The target is an FCD domain-containing protein from Actinomycetes: MGWADHYRRRDALDAVLSDARRDPSAPLIVDPDVFGSLHELLLALDHRWQNKLTARMESARLDGHMDEDRVTAELAAEEPVLRAVLDAHLSLGSYRTVGMTP

The starting antibody Fv, with each chain numbered sequentially, is: VH: QVQLVQSGAEVKKPGASVKVSCKASGYTFTISFMNWVRQAPGQGLEWIGWILFNNGATKYNEKFKGRVTMTRDTSISTAYMELSRLRSDDTAVYYCATLFLSGANGKDYWGQGTLVTVSS VL: DIQMTQSPSSLSASVGDRVTITCKASQNIKDYLAWFQQKPGKAPKALIYSASNLQSGVPSRFSGSGSGTDFTLTISSLQPEDFATYYCQQKLNGVRTFGQGTKLEIK

Folding the sequences together gives this model.
């Protein structure tokens, strides 16, 4: 993947998250010039979450306070739209449960 | 959805080693972190250690230091736990567990468990 | 090494009862404490992290409190599905230690 494709994908993910702020559960707008499918878009969003989580877990490890629950909750508070989009769309079908909401 | 699938049951003699695998799958997600926990028959939970997938960093329970090695293969989303110089009191169900998608939503994922039986 | 001691080891209670399970750490662990539920033949399930934070999807009748060395899990109104074994786990300095467990049985 070239550098131009990298930046285009990053900008497209940022745009998806900006658009989703009003309703994270609404259908996502998939730019056909950047992503081949909704599934590919969701994988890219999940990879962004996992990269951020991994970096924070490493930082927590170096600080001597590796607690995965705490690190994950902190990231969710800092990236609430990303987490909400992933929760709504990754749970589509077999994962989504109405009983999981408070 | 994330599923953690562990390797099958093992029967071992004292002094041998066992290597248990734990593969994460579901929508091609990458895992970042894996715990290993065991439970002897009729007993409570005992933490063995954890591994970070990004660089392979580990933390082990002192009880197992020198006998346990945790590794991972990021290309197939699989973690491994190897326990050497097995004794009869290592007989237990061994679990892998991660907080893969369960941060703010609170869902932890556990493998189905791998029974390791150590007998002469 | 940090040791975790749960009380009681077992408990009998009726549906609708308020149940309290305690966990004592051998040294100050701040709020680095989690609670787990395990039913027979099943893997454990996380309930509480950081002493008092409810994991998503866990019913609000569960609550956790405490800091330092003394911690409490409370079930405000016991339901049939709550009969299980409960474990606390300390997470200070990246090390994990489970308590010995509390078996909650139907009276």
């Amino acid at each position: 993947m070239g550098w131009a494709d990298h930046y285009r994908r990053r900008d497209a993910l940022d745009a998806v998250l900006s658009d989703a702020r009003r309703d994270p559960s609404a259908p996502l707008i998939v730019d056909p010039d950047v992503f081949g499918s909704l599934h590919e878009l969701l994988l890219a969003l999940d990879h962004r979450w996992q990269n951020k989580l991994t970096a924070r877990m490493e930082s927590a490890r170096l600080d001597g306070h590796m607690d995965e629950d705490r690190v994950t909750a902190e990231l969710a508070a800092e990236e609430p739209v990303l987490r909400a989009v992933l929760d709504a769309h990754l749970s589509l079908g077999s994962y989504r449960t109405v009983g999981m909401t408070p | 959805q994330v599923q953690l699938v562990q390797s099958g049951a093992e029967v071992k003699k004292p002094g041998a080693s066992v290597k248990v695998s734990c593969k994460a799958s579901g929508y091609t997600f990458t895992i970042s972190f894996m715990n290993w926990v065991r439970q002897a028959p009729g007993q409570g939970l005992e933490w063995i250690g954890w591994i970070l997938f990004n660089n392979g960093a580990t933390k082990y329970n002192e009880k197992f230091k020198g006998r346990v090695t945790m590794t991972r293969d990021t290309s197939i989303s699989t973690a491994y736990m190897e326990l050497s110089r097995l004794r009869s009191d290592d007989t237990a169900v061994y679990y892998c567990a991660t907080l893969f998608l369960s941060g703010a939503n609170g869902k932890d994922y556990w493998g189905q468990g791998t029974l390791v039986t150590v007998s002469s | 090494d940090i040791q975790m001691t749960q009380s009681p080891s077992s408990l009998s209670a009726s549906v609708g009862d308020r149940v309290t399970i305690t966990c004592k750490a051998s040294q100050n662990i701040k709020d680095y404490l989690a609670w787990f539920q395990q039913k027979p033949g099943k893997a454990p399930k996380a309930l509480i992290y950081s002493a008092s934070n409810l994991q998503s999807g866990v019913p609000s009748r569960f609550s956790g409190s405490g800091s330092g060395t003394d911690f409490t899990l409370t079930i405000s109104s016991l339901q049939p599905e709550d009969f299980a074994t409960y474990y606390c786990q300390q997470k200070l300095n990246g090390v994990r230690t489970f308590g010995q467990g509390t078996k909650l049985e139907i009276k």

Every structure and outcome here reflects a computational prediction of the interface, and none is a laboratory measurement.

The first candidate mutates heavy-chain tyrosine 27 to aspartate, heavy-chain serine 32 to asparagine and light-chain tyrosine 49 to isoleucine, and ranks far lower than the start. Originally, the heavy-chain pair in CDR-H1 only graze the target, while the framework tyrosine rests against target Asp69 and Ala73. The variant has no reliable pose, so the cause stays open.

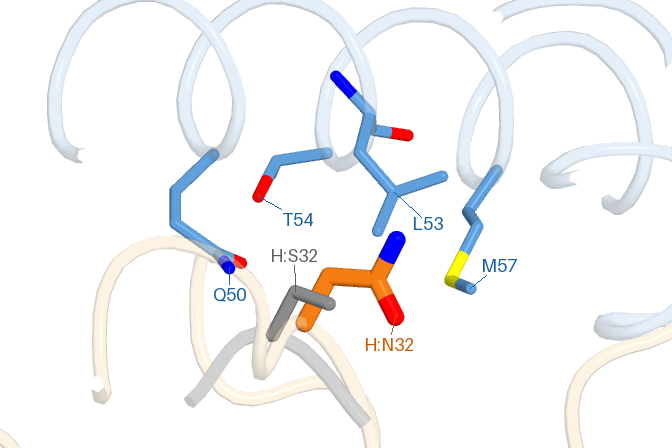
Heavy-chain serine 32 to asparagine is overlaid on the earlier pose near target Gln50 and Met57, with the old side chain gray, the new orange and the target blue. In every panel, a dashed line is a polar contact in that particular model; some don't hold up in repeat predictions, and the text doesn't count them.

With heavy-chain glycine 103 to serine and lysine 107 to tryptophan, both in CDR-H3, the modelled interface deteriorates sharply. The glycine merely brushes target Thr72 and the lysine has no stable partner, so their contacts do not explain why the variant cannot be placed confidently.

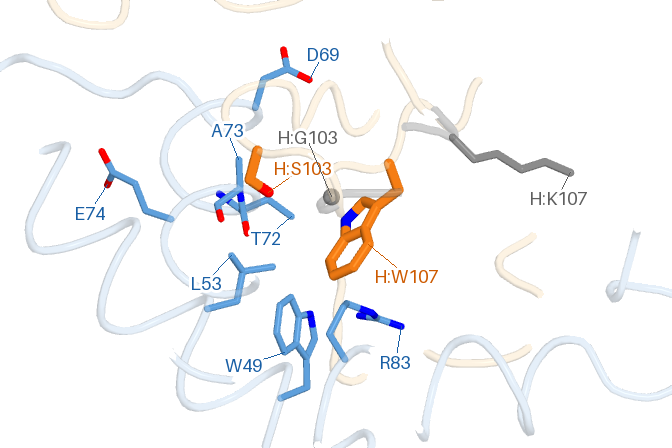
Heavy-chain glycine 103 to serine and lysine 107 to tryptophan are overlaid on the earlier pose near target Thr72.

Mutating light-chain tyrosine 32 to lysine and serine 50 to aspartate is expected to hurt badly. The CDR-L1 tyrosine lies against target His65, Asp67 and Arg70, and the CDR-L2 serine hydrogen-bonds to that arginine. No dependable pose emerges, perhaps because a broad ring gives way to a positive charge beside the arginine.

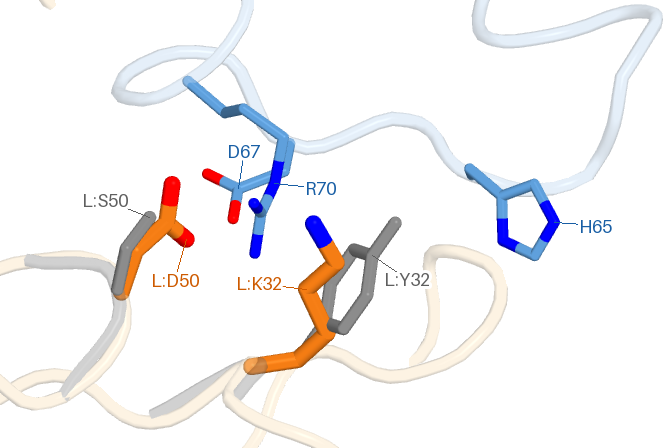
Light-chain tyrosine 32 to lysine and serine 50 to aspartate are superimposed on the earlier pose beside target His65, Asp67 and Arg70.

Heavy-chain lysine 107 to tryptophan with aspartate 108 to histidine ranks higher, replacing the start as the running best. The tryptophan finds no lasting contact, but the histidine hydrogen-bonds to target Asp69, which the aspartate does not. Exchanging an acid for a donor near this acidic patch plausibly outweighs the lost packing of light-chain Tyr32 on target His65.

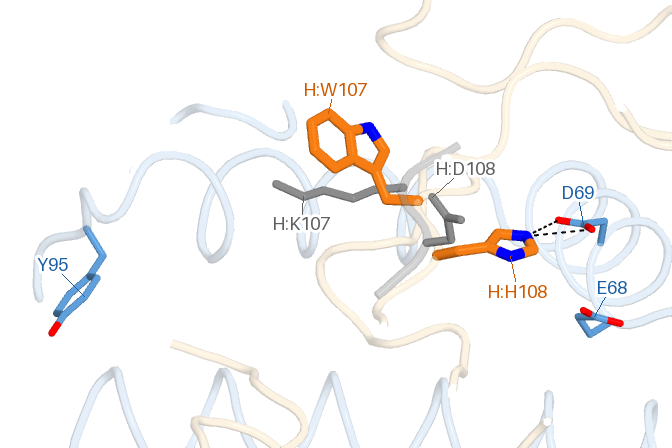
Heavy-chain lysine 107 to tryptophan and aspartate 108 to histidine appear with target Glu68 and Asp69.

A candidate carrying heavy-chain asparagine 54 to histidine and light-chain serine 50 to glutamate ranks far lower. The CDR-H2 asparagine sits against target Thr54 and the serine bonds to target Arg70, but their replacements cannot be placed reliably. An acid at light-chain position 50 has now accompanied two steep declines despite the nearby arginine, though never as the sole mutation.

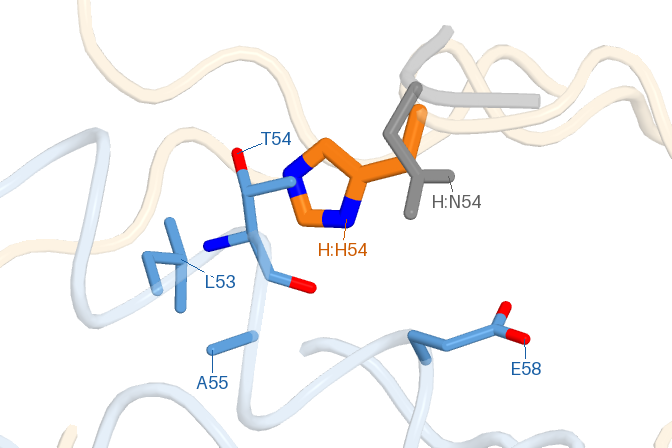
Heavy-chain asparagine 54 to histidine is overlaid on the earlier pose near target Thr54 and Glu58.

With light-chain serine 50 to isoleucine and glycine 94 to asparagine, the modelled interface improves, and both join the running best. Isoleucine exchanges the hydrogen bond to target Arg70 for packing. In CDR-L3, where glycine hardly reaches the target, asparagine bonds to the backbone of target Arg61, His65 and Met66 and leans on Gly64. An amide suits the exposed peptide groups of this loop, which may offset losses elsewhere, including the bond from heavy-chain Asn35 to target Glu68.

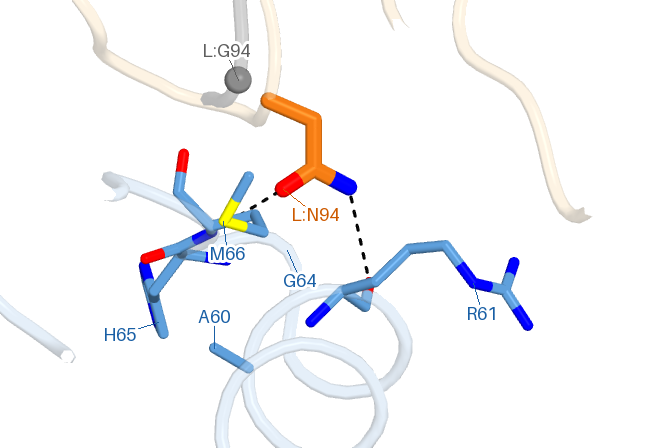
Light-chain glycine 94 to asparagine faces target Arg61, Gly64, His65 and Met66.

Together, heavy-chain threonine 28 to isoleucine, heavy-chain isoleucine 31 to tyrosine and light-chain aspartate 31 to glutamate are expected to hurt. The threonine's packing on target Leu43 disappears, the tyrosine only skims target Gln50 and Thr54, and the longer acid loses the salt bridge to target Arg70. The pose also shifts, making blame hard to assign.

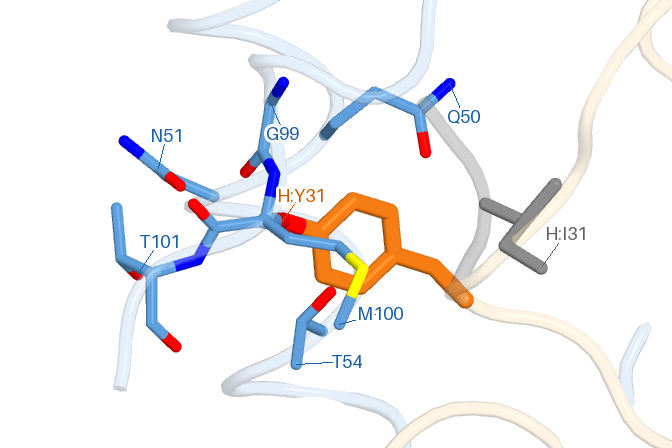
Heavy-chain isoleucine 31 to tyrosine is shown near target Gln50 and Thr54.

Heavy-chain asparagine 35 to lysine, heavy-chain leucine 99 to histidine and light-chain tyrosine 32 to aspartate leave the ranking about level, and are not kept. Lysine gains a salt bridge to target Glu68, and histidine adds hydrogen bonds to target Glu68, Asp69 and Thr72 where leucine only packs. The aspartate pairs with target Arg70 but gives up the ring and approaches the like charge of target Asp67, possibly cancelling those gains.

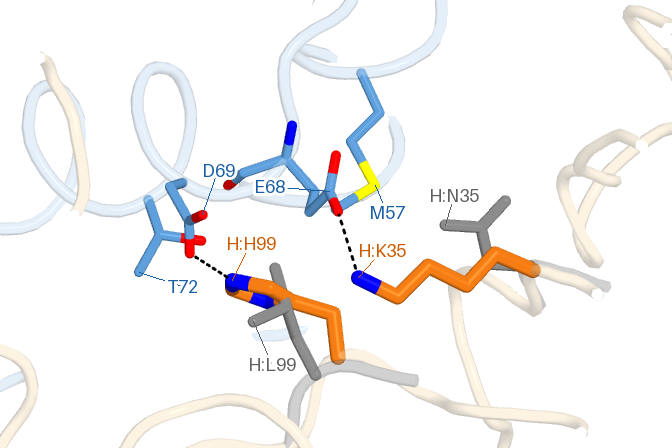
Heavy-chain leucine 99 to histidine and asparagine 35 to lysine appear with target Glu68, Asp69 and Thr72.

Mutating heavy-chain isoleucine 31 to valine and asparagine 55 to arginine makes little difference, so the running best stands. Neither aliphatic residue engages the target steadily. Arginine forfeits the asparagine's hydrogen bond to target Glu58 and scarcely meets it: opposite charges do not guarantee a salt bridge.

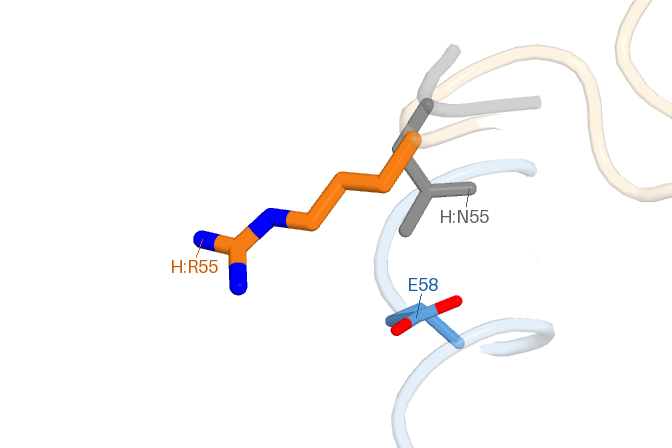
Heavy-chain asparagine 55 to arginine is drawn beside target Glu58.

Heavy-chain histidine 108 to serine with light-chain asparagine 93 to histidine ranks about the same and is set aside. Serine loses the contacts with target Glu68 and Asp69, while either light-chain residue just grazes target Gly64. Removing the original heavy-chain Asp108 may therefore matter more than adding histidine, although a new backbone bond between light-chain Asn94 and target Gly64 could be compensating.

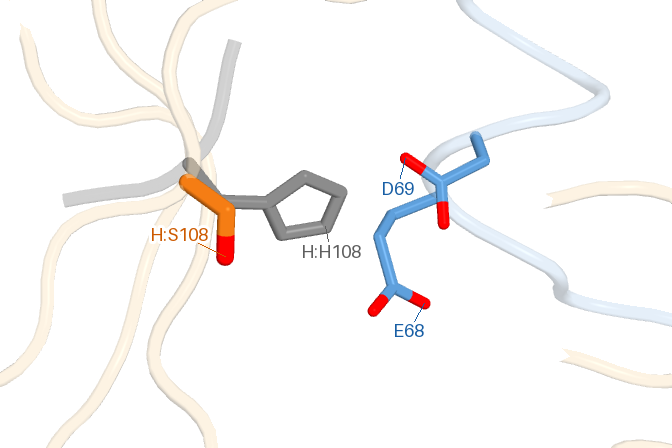
Heavy-chain histidine 108 to serine is shown with target Glu68 and Asp69.

After heavy-chain phenylalanine 33 to tyrosine and light-chain lysine 91 to arginine, the modelled interface holds steady, and neither is retained. The CDR-H1 ring gains a hydrogen bond to target Glu68 but leaves Met66. Arginine reproduces the CDR-L3 lysine's salt bridges to target Asp67, Glu68 and Asp69, suggesting that either cation serves.

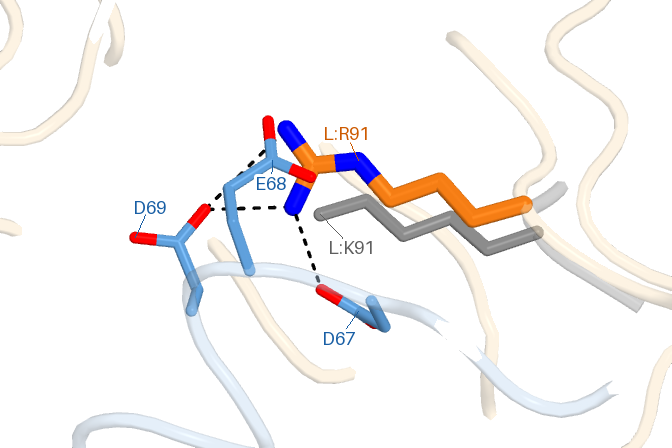
Light-chain lysine 91 to arginine faces target Asp67, Glu68 and Asp69.

Heavy-chain alanine 57 to phenylalanine and serine 102 to leucine are expected to be neutral together, and are left behind. Phenylalanine rests on target Arg61 as alanine does, and leucine reaches target Met100 where serine has no stable partner. The extra bulk appears tolerated but unrewarded.

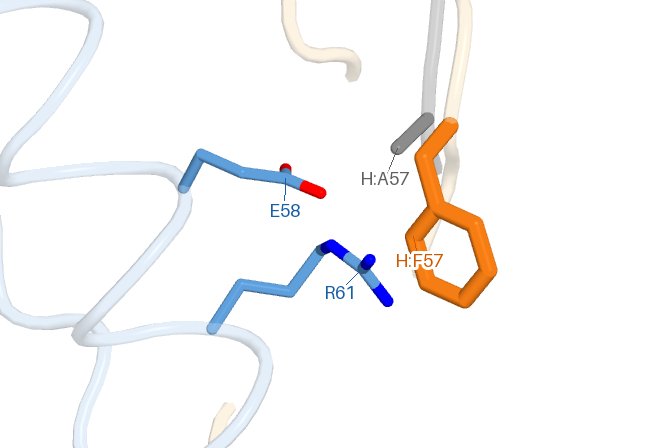
Heavy-chain alanine 57 to phenylalanine appears beside target Glu58 and Arg61.

With heavy-chain phenylalanine 33 to arginine and leucine 101 to methionine, the candidate ranks far lower. The ring normally lies against target Met57, Met66 and Glu68, and the CDR-H3 leucine against target Trp49, Gln50 and Arg83. Putting a charge between the methionines is a plausible cost, but there is no trustworthy pose to confirm it.

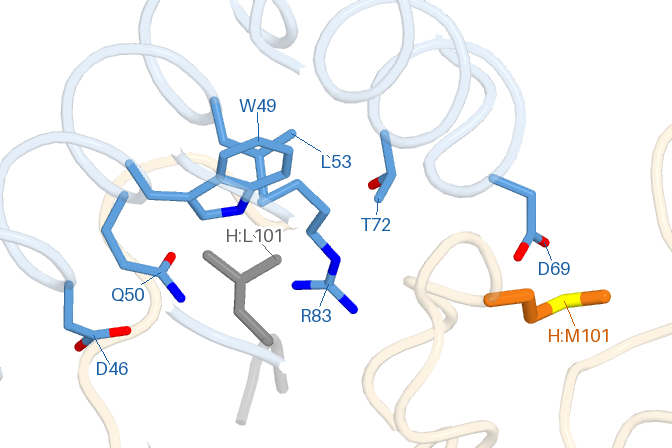
Heavy-chain leucine 101 to methionine is superimposed on the earlier pose near target Trp49, Gln50 and Arg83.

Heavy-chain serine 32 to asparagine, phenylalanine 100 to leucine and serine 102 to glycine are expected to help, and all enter the running best. Asparagine keeps the serine's contact with target Met57, adds Leu53 and hydrogen-bonds to Gln50, so it seems unlikely to explain the first candidate's decline alone. The CDR-H3 mutations make little contact themselves but may let their loop settle, as heavy-chain Leu101 now reaches target Leu86 and Leu90. Heavy-chain Asn35 also regains its bond to target Glu68.

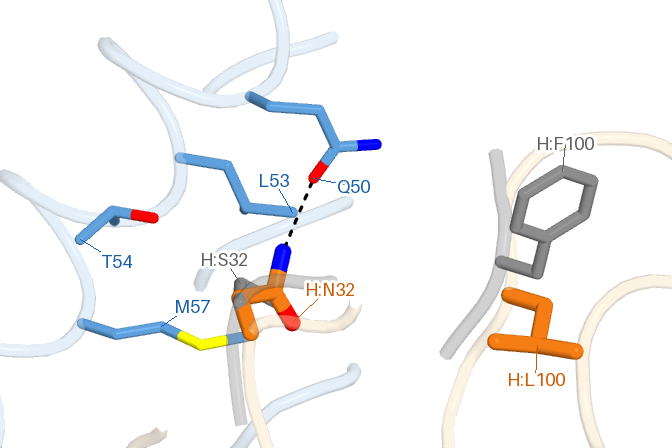
Heavy-chain serine 32 to asparagine and phenylalanine 100 to leucine appear with target Gln50, Leu53 and Met57.

The ranking barely moves with heavy-chain leucine 101 to aspartate and glycine 103 to valine, which are not adopted. Aspartate trades hydrophobic packing for a hydrogen bond to target Gln50 and a salt bridge to Arg83, perhaps offset by nearby target Asp46. Valine adds only a glancing touch on target Leu90 and Ser91.

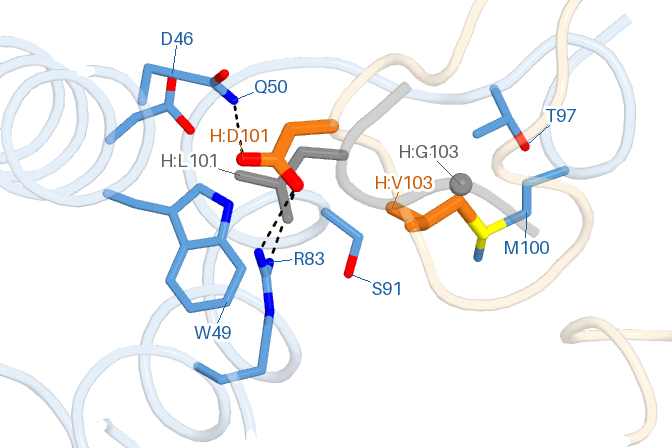
Heavy-chain leucine 101 to aspartate and glycine 103 to valine are drawn with target Asp46, Gln50 and Arg83.

With light-chain isoleucine 50 to serine and asparagine 94 to glycine, the modelled interface deteriorates. Serine recovers its bond to target Arg70, but glycine loses the hydrogen bonds to the target backbone. This reversal supports keeping the earlier pair, without separating their contributions.

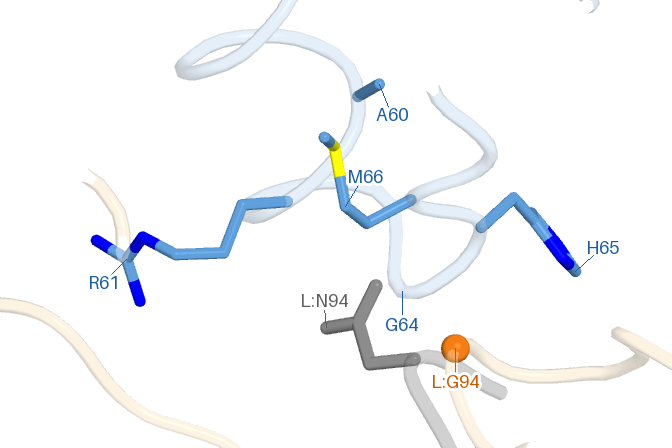
Light-chain asparagine 94 to glycine is shown against target Arg61, Gly64, His65 and Met66.

Heavy-chain asparagine 32 to glutamine with leucine 101 to valine ranks level with the running best, which stays. The longer amide adds bonds to target Thr54 and the Gln50 backbone, while the shorter valine keeps target Trp49 but loses Leu86 and Leu90. Gain and loss may balance.

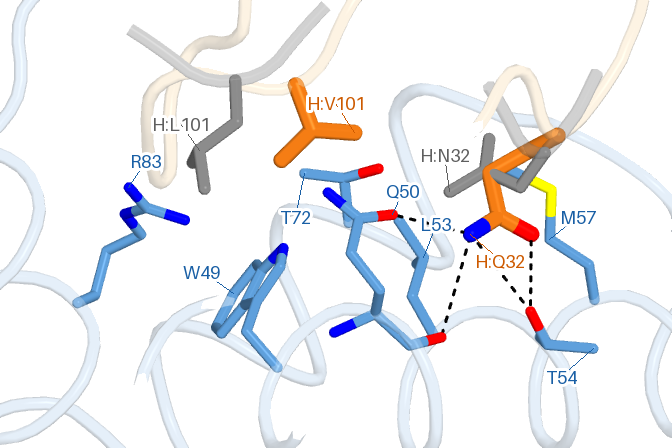
Heavy-chain leucine 101 to valine and asparagine 32 to glutamine appear with target Trp49, Gln50 and Thr54.

Heavy-chain tryptophan 107 to tyrosine and light-chain asparagine 93 to tyrosine are expected to change little, and are not kept. Neither heavy-chain ring has a steady partner. The light-chain tyrosine swaps a backbone bond with target Gly64 for packing on His65, apparently an even exchange.

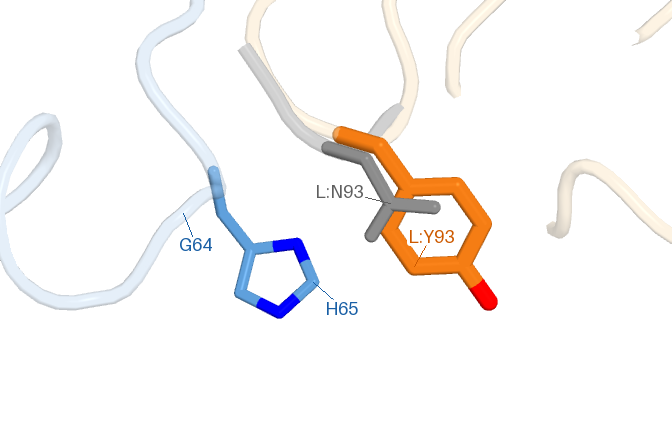
Light-chain asparagine 93 to tyrosine is drawn beside target Gly64 and His65.

The best design overall ranks far higher than the start and has a confidently predicted interface. Its new residues are heavy-chain Asn32, Leu100, Gly102, Trp107 and His108, and light-chain Ile50 and Asn94.

Its sequence is: VH: QVQLVQSGAEVKKPGASVKVSCKASGYTFTINFMNWVRQAPGQGLEWIGWILFNNGATKYNEKFKGRVTMTRDTSISTAYMELSRLRSDDTAVYYCATLLLGGANGWHYWGQGTLVTVSS VL: DIQMTQSPSSLSASVGDRVTITCKASQNIKDYLAWFQQKPGKAPKALIYIASNLQSGVPSRFSGSGSGTDFTLTISSLQPEDFATYYCQQKLNNVRTFGQGTKLEIK

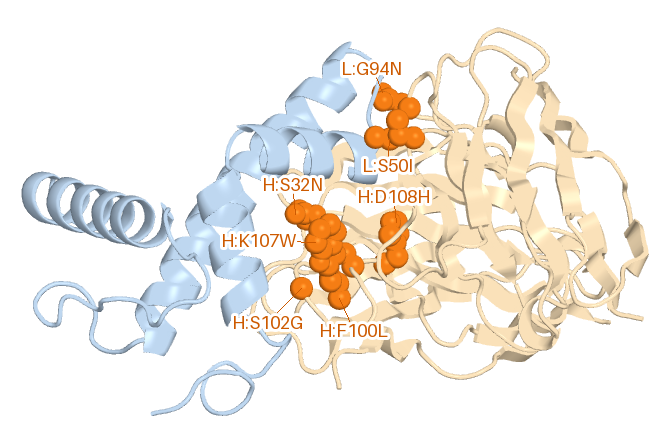
The whole final complex shows the target in pale blue and the binder in pale orange, with mutated side chains as orange spheres.

The predictions favor a binder that meets the target's acidic Asp67, Glu68 and Asp69 with cations and hydrogen-bond donors: lysine or arginine at light-chain position 91, light-chain Arg96, heavy-chain Asn35 and a non-acidic residue at heavy-chain position 108. They favor an amide at light-chain position 94 for the backbone around target Gly64, and another at heavy-chain position 32 for target Gln50. Hydrophobic heavy-chain Phe33, Trp50 and Leu52 cover the patch around target Met57 and Met66, while heavy-chain Phe29 and Leu101 cover that around target Leu90. Light-chain Asp31, Tyr32 and Ile50 surround target Arg70 with a short acid and packing surfaces.

Because the mutations come in groups, what to avoid is less certain. The predictions argue against an acid at light-chain position 50, a cation replacing the ring of heavy-chain Phe33 or light-chain Tyr32, a longer acid at light-chain position 31, and loss of the light-chain Asn94 side chain.